The target is HicA from Campylobacterales, the toxin of a toxin–antitoxin pair; the sequence used may cover just one domain. The site combines a helical face, rich in hydrophobic side chains and lysines, with neighboring strands and a loop.

Target sequence: MASKDKLLKRIQNNPKAVSFADLQKLLEYNGFVLDRVKGSHHTFYKGDITFTIPYRKPVKEIYVKIALKFIQGDNQ

Starting binder, a nanobody: QVQLVESGGGLVQAGGSLRLSCAASGFISTKDVMYWYRQAPGKEREWVAAILSGLGFEEYADSVKGRFTISRDNAKNTVYLQMNSLKPEDTAVYYCYVEARDEYWGQGTQVTVSA

Here is the predicted structure of the unmutated complex.
């Protein structure tokens, strides 16, 4: 299993305990690029998607869920 | 750019309902996440609900789950927060927030729930 697949499964299994570093890695593995940092707010983009995550230990679950939704998208 | 204007706040008795609106000027994509936050006196601003209409995503803070509903009318460029079974602890200024090309906040609308 590739390391990015292990990371995805770990985050999916426990979205309340995700470090910012791991979430950033997941986003970058999936084509997001860190665009800017403004205080604690880290803004990522991919195509026409822009998504900002406040830094926190751990990241608030809502931002993990949104990131997962963007990464998984509408596969149908 | 984008301007957000909240409305629909007011004074309501516990157990009552209110519907907040957030009208946006300017372009907001269905791939942009729109949020409701609230801030009670003496507390930090906290997230309440989020909607990502392009992907059918809606999520709620545990404290409001089952009582609040977020929705978006893309044609009117407006986000709503239907608040039912209101409690005194829901008293706060409610803010609309959107991420588009930048971060945009509304001015806030006061919700006061009396016992």
């Amino acid at each position: 299993m590739a390391s990015k697949d292990k990371l995805l499964k770990r985050i999916q299994n426990n979205p309340k305990a995700v470090s910012f570093a791991d979430l950033q890695k997941l986003l970058e593995y999936n084509g997001f690029v860190l665009d800017r940092v403004k205080g604690s707010h880290h803004t990522f983009y991919k195509g026409d998607i822009t998504f900002t995550i406040p830094y926190r230990k751990p990241v608030k679950e809502i931002y993990v869920k949104i990131a997962l939704k963007f990464i998984q998208g509408d596969n149908q | 750019q984008v301007q957000l204007v909240e409305s629909g706040g007011g004074l309501v008795q516990a157990g009552g309902s209110l519907r907040l609106s957030c009208a946006a000027s300017g372009f907001i994509s269905t791939k942009d996440v729109m949020y409701w936050y609230r801030q009670a006196p003496g507390k930090e601003r906290e997230w309440v609900a989020a909607i990502l209409s392009g992907l059918g995503f809606e999520e709620y803070a545990d404290s409001v789950k089952g009582r609040f509903t977020i929705s978006r009318d893309n044609a009117k460029n407006t986000v709503y927060l239907q608040m039912n079974s209101l409690k005194p602890e829901d008293t706060a200024v409610y803010y609309c927030y959107v991420e588009a090309r930048d971060e945009y906040w509304g001015q806030g609308t006061q919700v006061t729930v009396s016992a």

Residues are numbered sequentially along each chain, not by an antibody scheme. All structures and binding effects here are computed, not measured. Each design is built on and compared with the incumbent, the best so far.

## Design 1: position 55

Is p.Leu55Gly predicted to help or harm binding?

Result: It harms. In the binder's CDR2, Leu55 rests against target Lys69, Phe70 and Gly73, and its backbone hydrogen-bonds to Lys69. Glycine keeps no steady contact, and a new salt bridge from binder Asp62 to target Lys16 apparently cannot compensate.

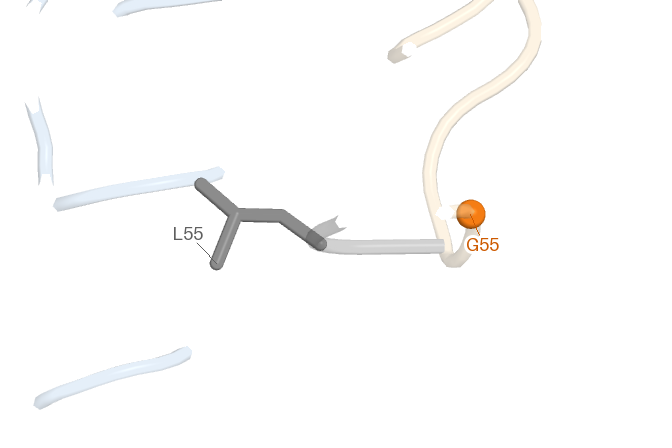
p.Leu55Gly, with the old binder overlaid on the new pose and no target residue near enough to draw; close-ups show old side chains gray, new ones orange and target residues blue. Only one of the repeated predictions is pictured each time, with dashes for its possible hydrogen bonds; the text goes by what most predictions agree on, which may be fewer bonds.

## Design 2: positions 52 and 99

Is predicted binding enhanced by p.Leu52Tyr with p.Glu99Lys?

Result: No, greatly diminished. The binder's Leu52 (CDR2) normally touches target Phe70, and its Glu99 (CDR3) hydrogen-bonds to target Thr52. The mutant cannot be placed with confidence, so added bulk and charge reversal are only suspects.

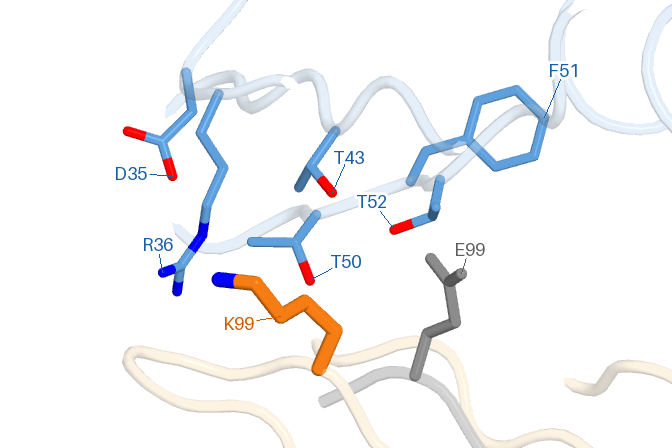
p.Glu99Lys with target Arg36, Thr50, Phe51 and Thr52.

## Design 3: positions 99 and 103

Do p.Glu99Asn and p.Glu103Leu impair modelled binding?

Result: No, they improve it, and this becomes the incumbent. The shorter Asn99 keeps the hydrogen bond to target Thr52 and adds one to its backbone. Also in CDR3, Leu103 gives up glutamate's hydrogen bond to target His41 but lies against both His41 and Thr52. Either mutation could be responsible.

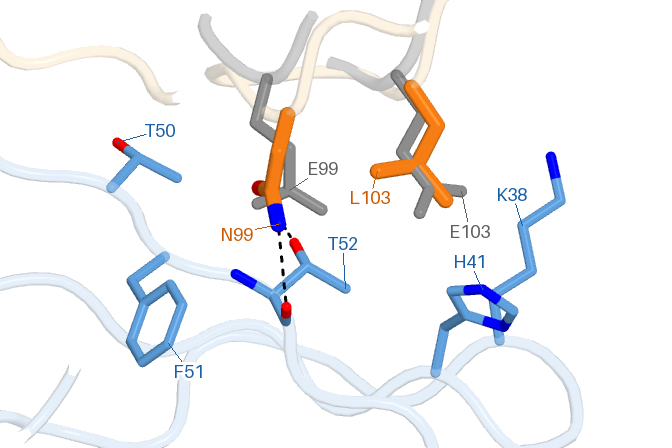
p.Glu99Asn and p.Glu103Leu with target His41, Phe51 and Thr52.

## Design 4: positions 57 and 99

Do p.Phe57Trp and p.Asn99Tyr reduce predicted affinity?

Result: Yes, they reduce it. In CDR2, binder Phe57 spans target Ile62, Lys65, Ile66 and Lys69; tryptophan misses Ile62. Tyr99 touches target Thr43 and Thr52 but loses asparagine's hydrogen bonds. Both losses could matter.

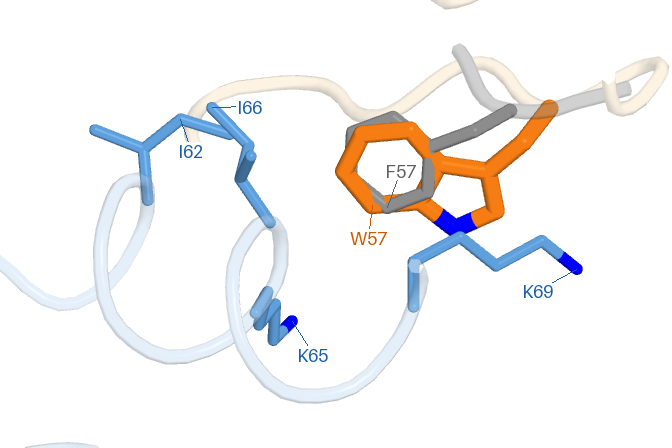
p.Phe57Trp with target Ile62, Lys65, Ile66 and Lys69.

## Design 5: position 100

Would p.Ala100Glu be expected to compromise the binder's hold?

Result: Unlikely; the hold probably stays the same. This CDR3 alanine only grazes target Arg36 and Thr50. Glutamate also brushes Thr52 but forms no salt bridge with the arginine. The incumbent stays.

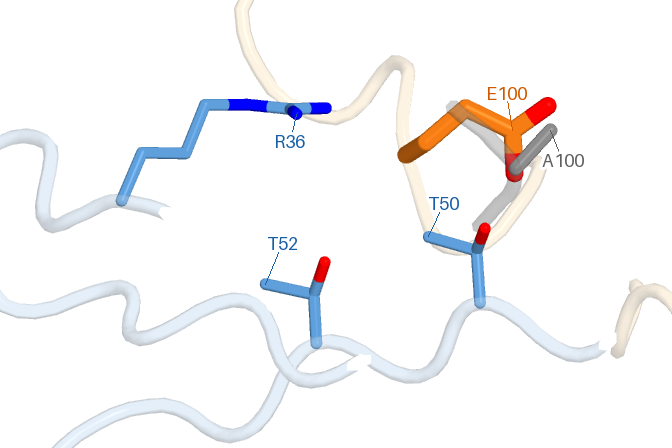
p.Ala100Glu with target Arg36, Thr50 and Thr52.

## Design 6: position 52

Does p.Leu52Trp help or harm predicted binding?

Result: It harms, badly. Tryptophan reaches target Lys69 as well as Phe70, and CDR3 gains contacts on the strand. But binder Val33 and Leu55 lose target Phe70, and binder Phe57 loses target Lys65. The large ring seems to crowd out its neighbors.

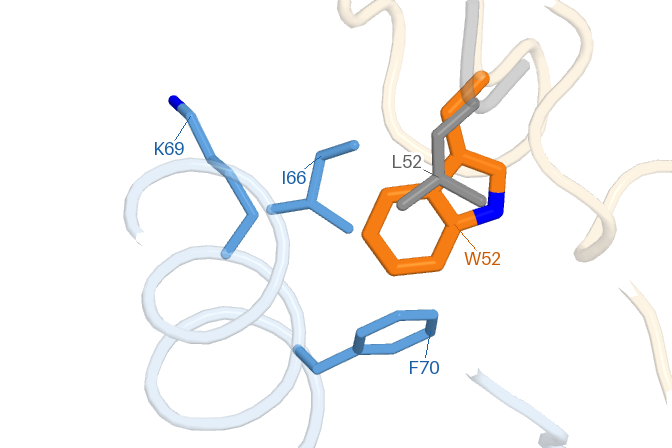
p.Leu52Trp with target Ile66, Lys69 and Phe70.

## Design 7: position 35

Is modelled binding enhanced by p.Tyr35Val?

Result: No, diminished. The binder's Tyr35, in CDR1, nestles against target Tyr63 and Ile66, and valine appears too short to reach either. Binder Asn99 also loses a hydrogen bond to target Thr52, though the backbone of binder Ala100 gains one.

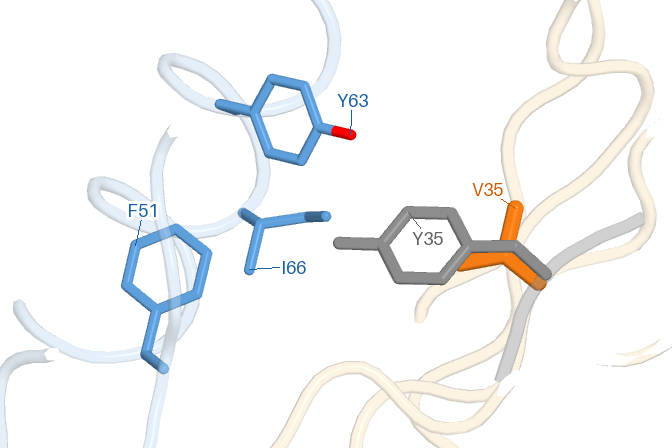
p.Tyr35Val with target Phe51, Tyr63 and Ile66.

## Design 8: positions 55 and 101

Do p.Leu55Ile and p.Arg101His impair predicted binding?

Result: Yes, binding is impaired. Ile55 keeps leucine's contacts with target Lys69 and Phe70. In CDR3, His101 keeps the backbone hydrogen bond to target Arg36 while removing a close pairing of positive charges. These contacts do not explain the decline.

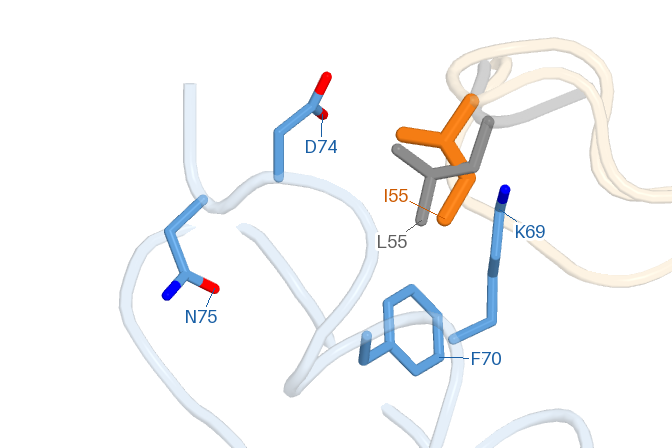
p.Leu55Ile with target Lys69, Phe70, Asp74 and Asn75.

## Design 9: position 99

Does p.Asn99Asp reduce predicted affinity?

Result: No, it raises it, giving a new incumbent. Aspartate preserves the hydrogen bonds to target Thr52 and its backbone, and adds contact with target Phe51. Nearly the same shape as asparagine, it may accept hydrogen bonds more strongly because of its charge.

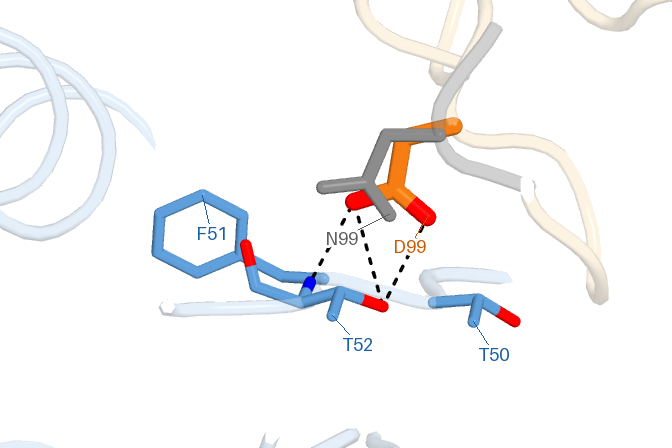
p.Asn99Asp with target Thr50, Phe51 and Thr52.

## Design 10: positions 31 and 57

Would p.Lys31Asn with p.Phe57Gln be expected to compromise the hold?

Result: Yes, severely. In CDR1, Asn31 still touches target Ile49 but loses lysine's salt bridge to target Asp48. Gln57 hydrogen-bonds to target Lys69 yet abandons Ile62, Lys65 and Ile66, and binder Leu55 loses its backbone bond. New contacts from binder Leu52 and Glu59 seem a poor substitute.

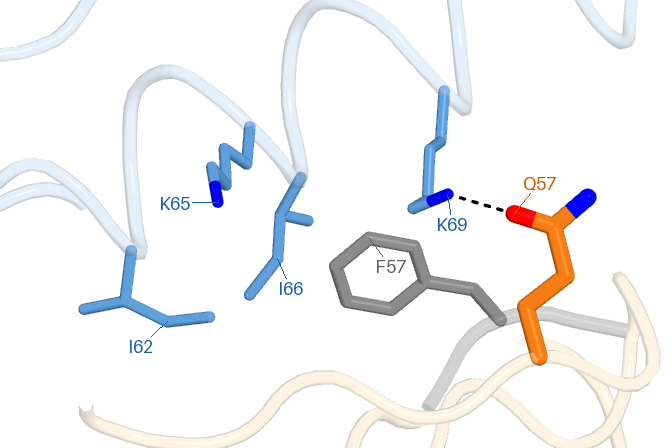
p.Phe57Gln with target Ile62, Lys65, Ile66 and Lys69.

## Design 11: positions 35 and 57

Are p.Tyr35Phe and p.Phe57Val predicted to help or harm binding?

Result: They harm it greatly. Lacking the hydroxyl, Phe35 keeps target Ile66 but loses Tyr63. Val57 reaches only target Lys69, and binder Leu55 again loses its backbone bond. Thinner coverage of the helix is a plausible cause, though the mutations cannot be separated.

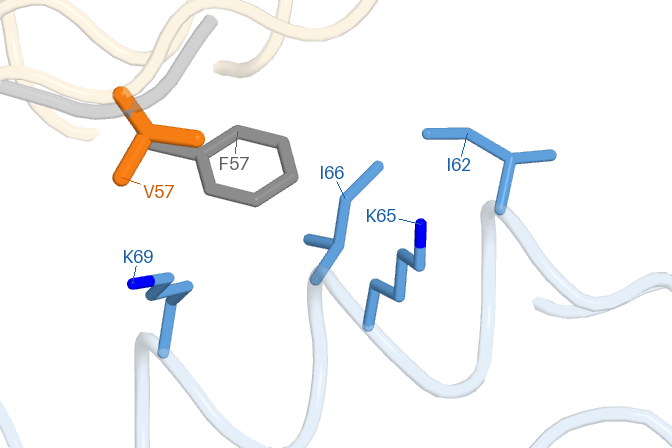
p.Phe57Val with target Ile62, Lys65, Ile66 and Lys69.

## Design 12: position 56

Is predicted binding enhanced by p.Gly56Asn?

Result: No, essentially unaltered. This CDR2 glycine has no lasting target contact, and asparagine merely skims target Lys69, suggesting a peripheral position. The mutation is not kept.

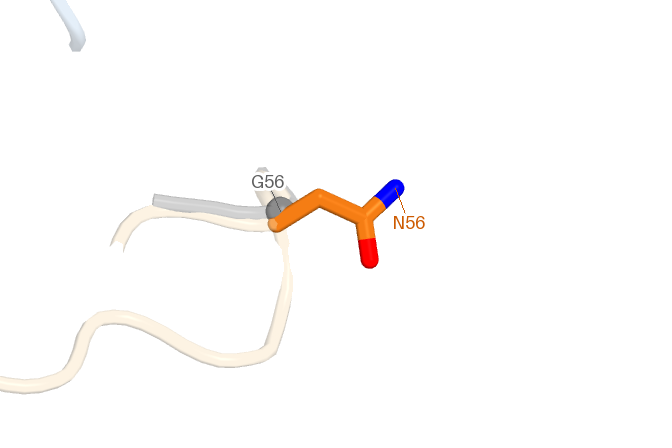
p.Gly56Asn, with no target residue near enough to draw.

## Design 13: positions 35 and 57

Do p.Tyr35Leu and p.Phe57His impair modelled binding?

Result: Yes, heavily. Leu35 loses target Tyr63 and only brushes Ile62 and Ile66. His57 retains just target Lys69, and binder Leu55's backbone bond disappears, though a few contacts form elsewhere. A smaller, more polar ring seems unable to cover the helix as phenylalanine does.

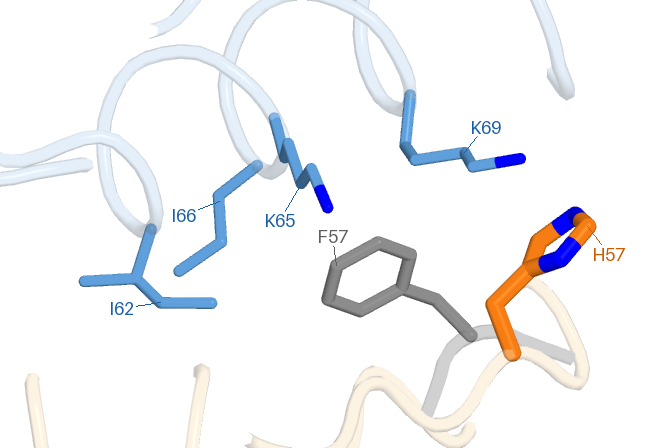
p.Phe57His with target Ile62, Lys65, Ile66 and Lys69.

## Design 14: position 100

Does p.Ala100Glu reduce predicted affinity now that the binder carries Asp99?

Result: Yes, it reduces it. Neither alanine nor glutamate holds a steady target contact here, so contacts offer no explanation. The mutation was neutral beside Asn99; perhaps adjacent negative charges now unsettle the loop.

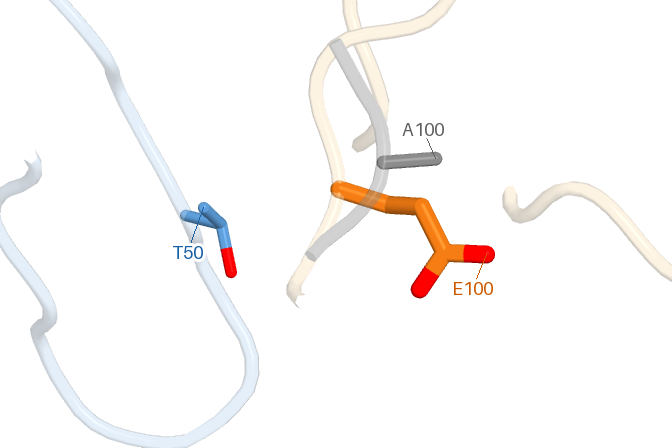
p.Ala100Glu with target Thr50.

## Design 15: position 101

Would p.Arg101Thr be expected to compromise the hold?

Result: Yes, likely so. Binder Arg101 leans on target Tyr45 and hydrogen-bonds through its backbone to target Arg36. Threonine loses both interactions and only skims Arg36. The long side chain may help position the loop.

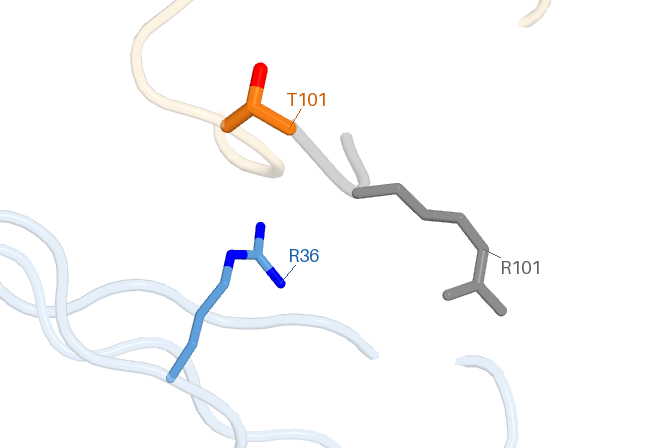
p.Arg101Thr with target Arg36, the old binder overlaid on the new pose.

## Design 16: positions 33 and 55

Do p.Val33Phe and p.Leu55Ile help or harm predicted binding?

Result: They harm it substantially. In CDR1, Phe33 adds target Phe51 to valine's contacts with Ile66 and Phe70. However, Ile55 keeps only Phe70, losing its backbone bond, and binder Phe57 loses target Lys65. Since Ile55 kept that bond in design 8, the new ring may be displacing CDR2.

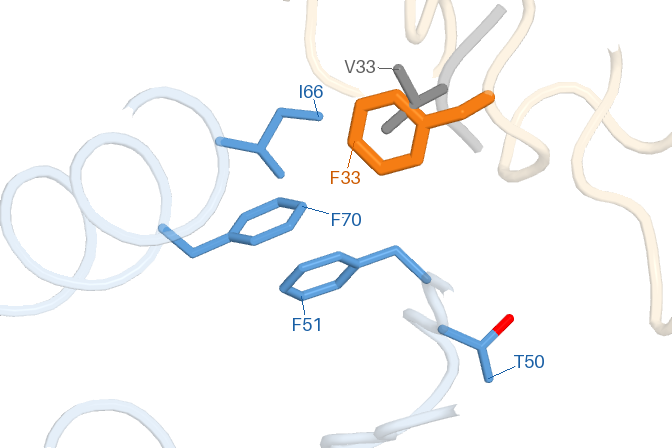
p.Val33Phe with target Phe51, Ile66 and Phe70.

## Design 17: position 35

Is predicted binding enhanced by p.Tyr35Val in the Asp99 background?

Result: No, sharply diminished. Valine again loses target Tyr63 and Ile66, probably leaving a gap. A new backbone hydrogen bond from binder Arg101 to target Thr50 does not rescue the design.

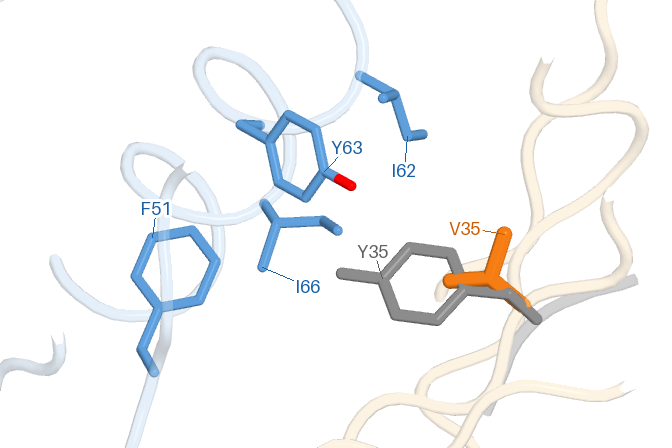
p.Tyr35Val with target Ile62, Tyr63 and Ile66.

## Design 18: position 55

Does p.Leu55Glu impair modelled binding?

Result: Yes, binding is impaired. Glutamate keeps the backbone bond and contact with target Lys69 but forms no salt bridge, and it loses target Phe70 and Gly73. This spot appears to favor hydrophobic contact over opposite charge.

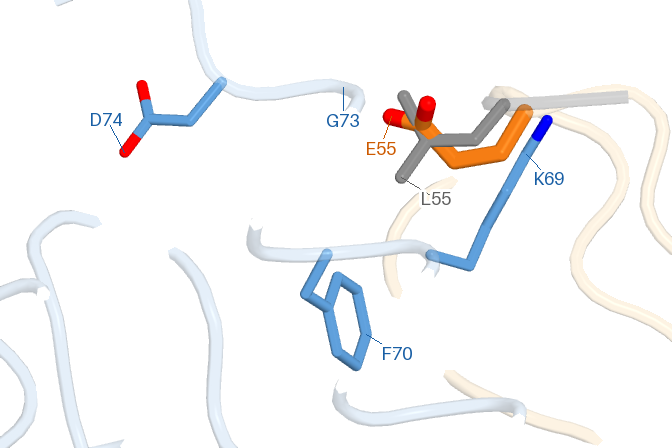
p.Leu55Glu with target Lys69, Phe70 and Gly73.

## Design 19: position 52

Does p.Leu52Ile reduce predicted affinity?

Result: No, it raises it, and this becomes the incumbent. Both side chains touch target Phe70, so the contacts do not reveal why. Isoleucine's branching may fit better without the crowding suspected for tryptophan.

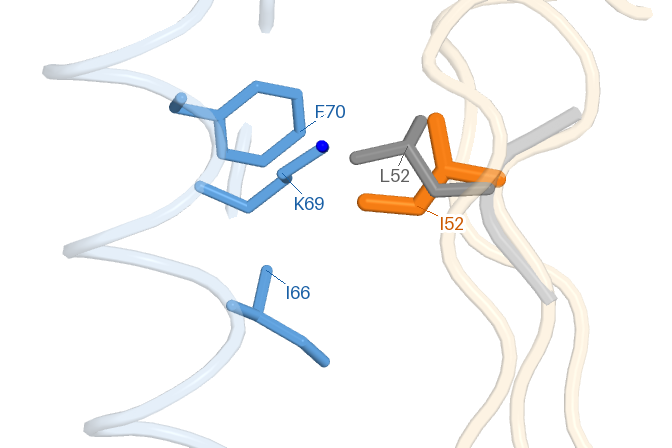
p.Leu52Ile with target Ile66, Lys69 and Phe70.

## What this target wants

The best design carries p.Leu52Ile, p.Glu99Asp and p.Glu103Leu. It has a confidently modelled interface and is predicted to bind far better than the starting nanobody.

Final sequence: QVQLVESGGGLVQAGGSLRLSCAASGFISTKDVMYWYRQAPGKEREWVAAIISGLGFEEYADSVKGRFTISRDNAKNTVYLQMNSLKPEDTAVYYCYVDARDLYWGQGTQVTVSA

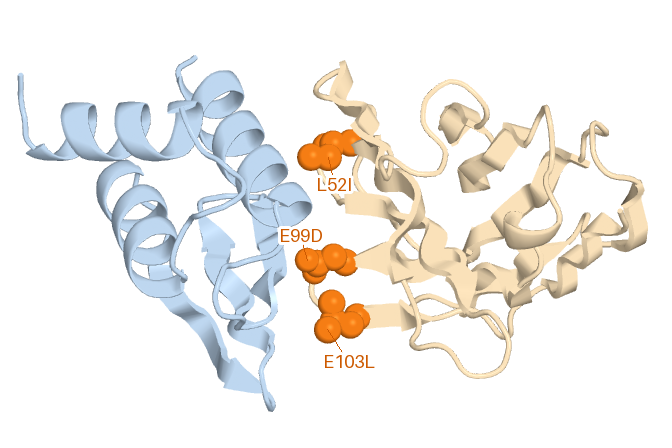
The final complex, with the target pale blue, the binder pale orange and side chains that differ from the start as orange spheres.

On the target's helix, the predictions favor closely fitted hydrophobic and aromatic side chains: binder Tyr35 against Tyr63 and Ile66, Phe57 across Ile62, Lys65, Ile66 and Lys69, and Val33, Ile52 and Leu55 around Phe70. The evidence for Val33 and Phe57 comes only from paired mutations. Binder Tyr37, Trp47, Ala50 and Glu59 also contact this helix but remain untested.

On the strands, they favor a short hydrogen-bond acceptor at binder position 99, ideally aspartate, facing target Thr52, with Arg101 retained. Binder Leu103 against target His41 and the salt bridge from binder Lys31 to target Asp48 belong to the best design, though neither is tested alone.

The predictions discourage large rings at binder position 52 and possibly 33, smaller side chains at 35 and 57, glycine or glutamate at 55, and another acid beside Asp99. An added contact seems worth little if it costs the neighbors theirs.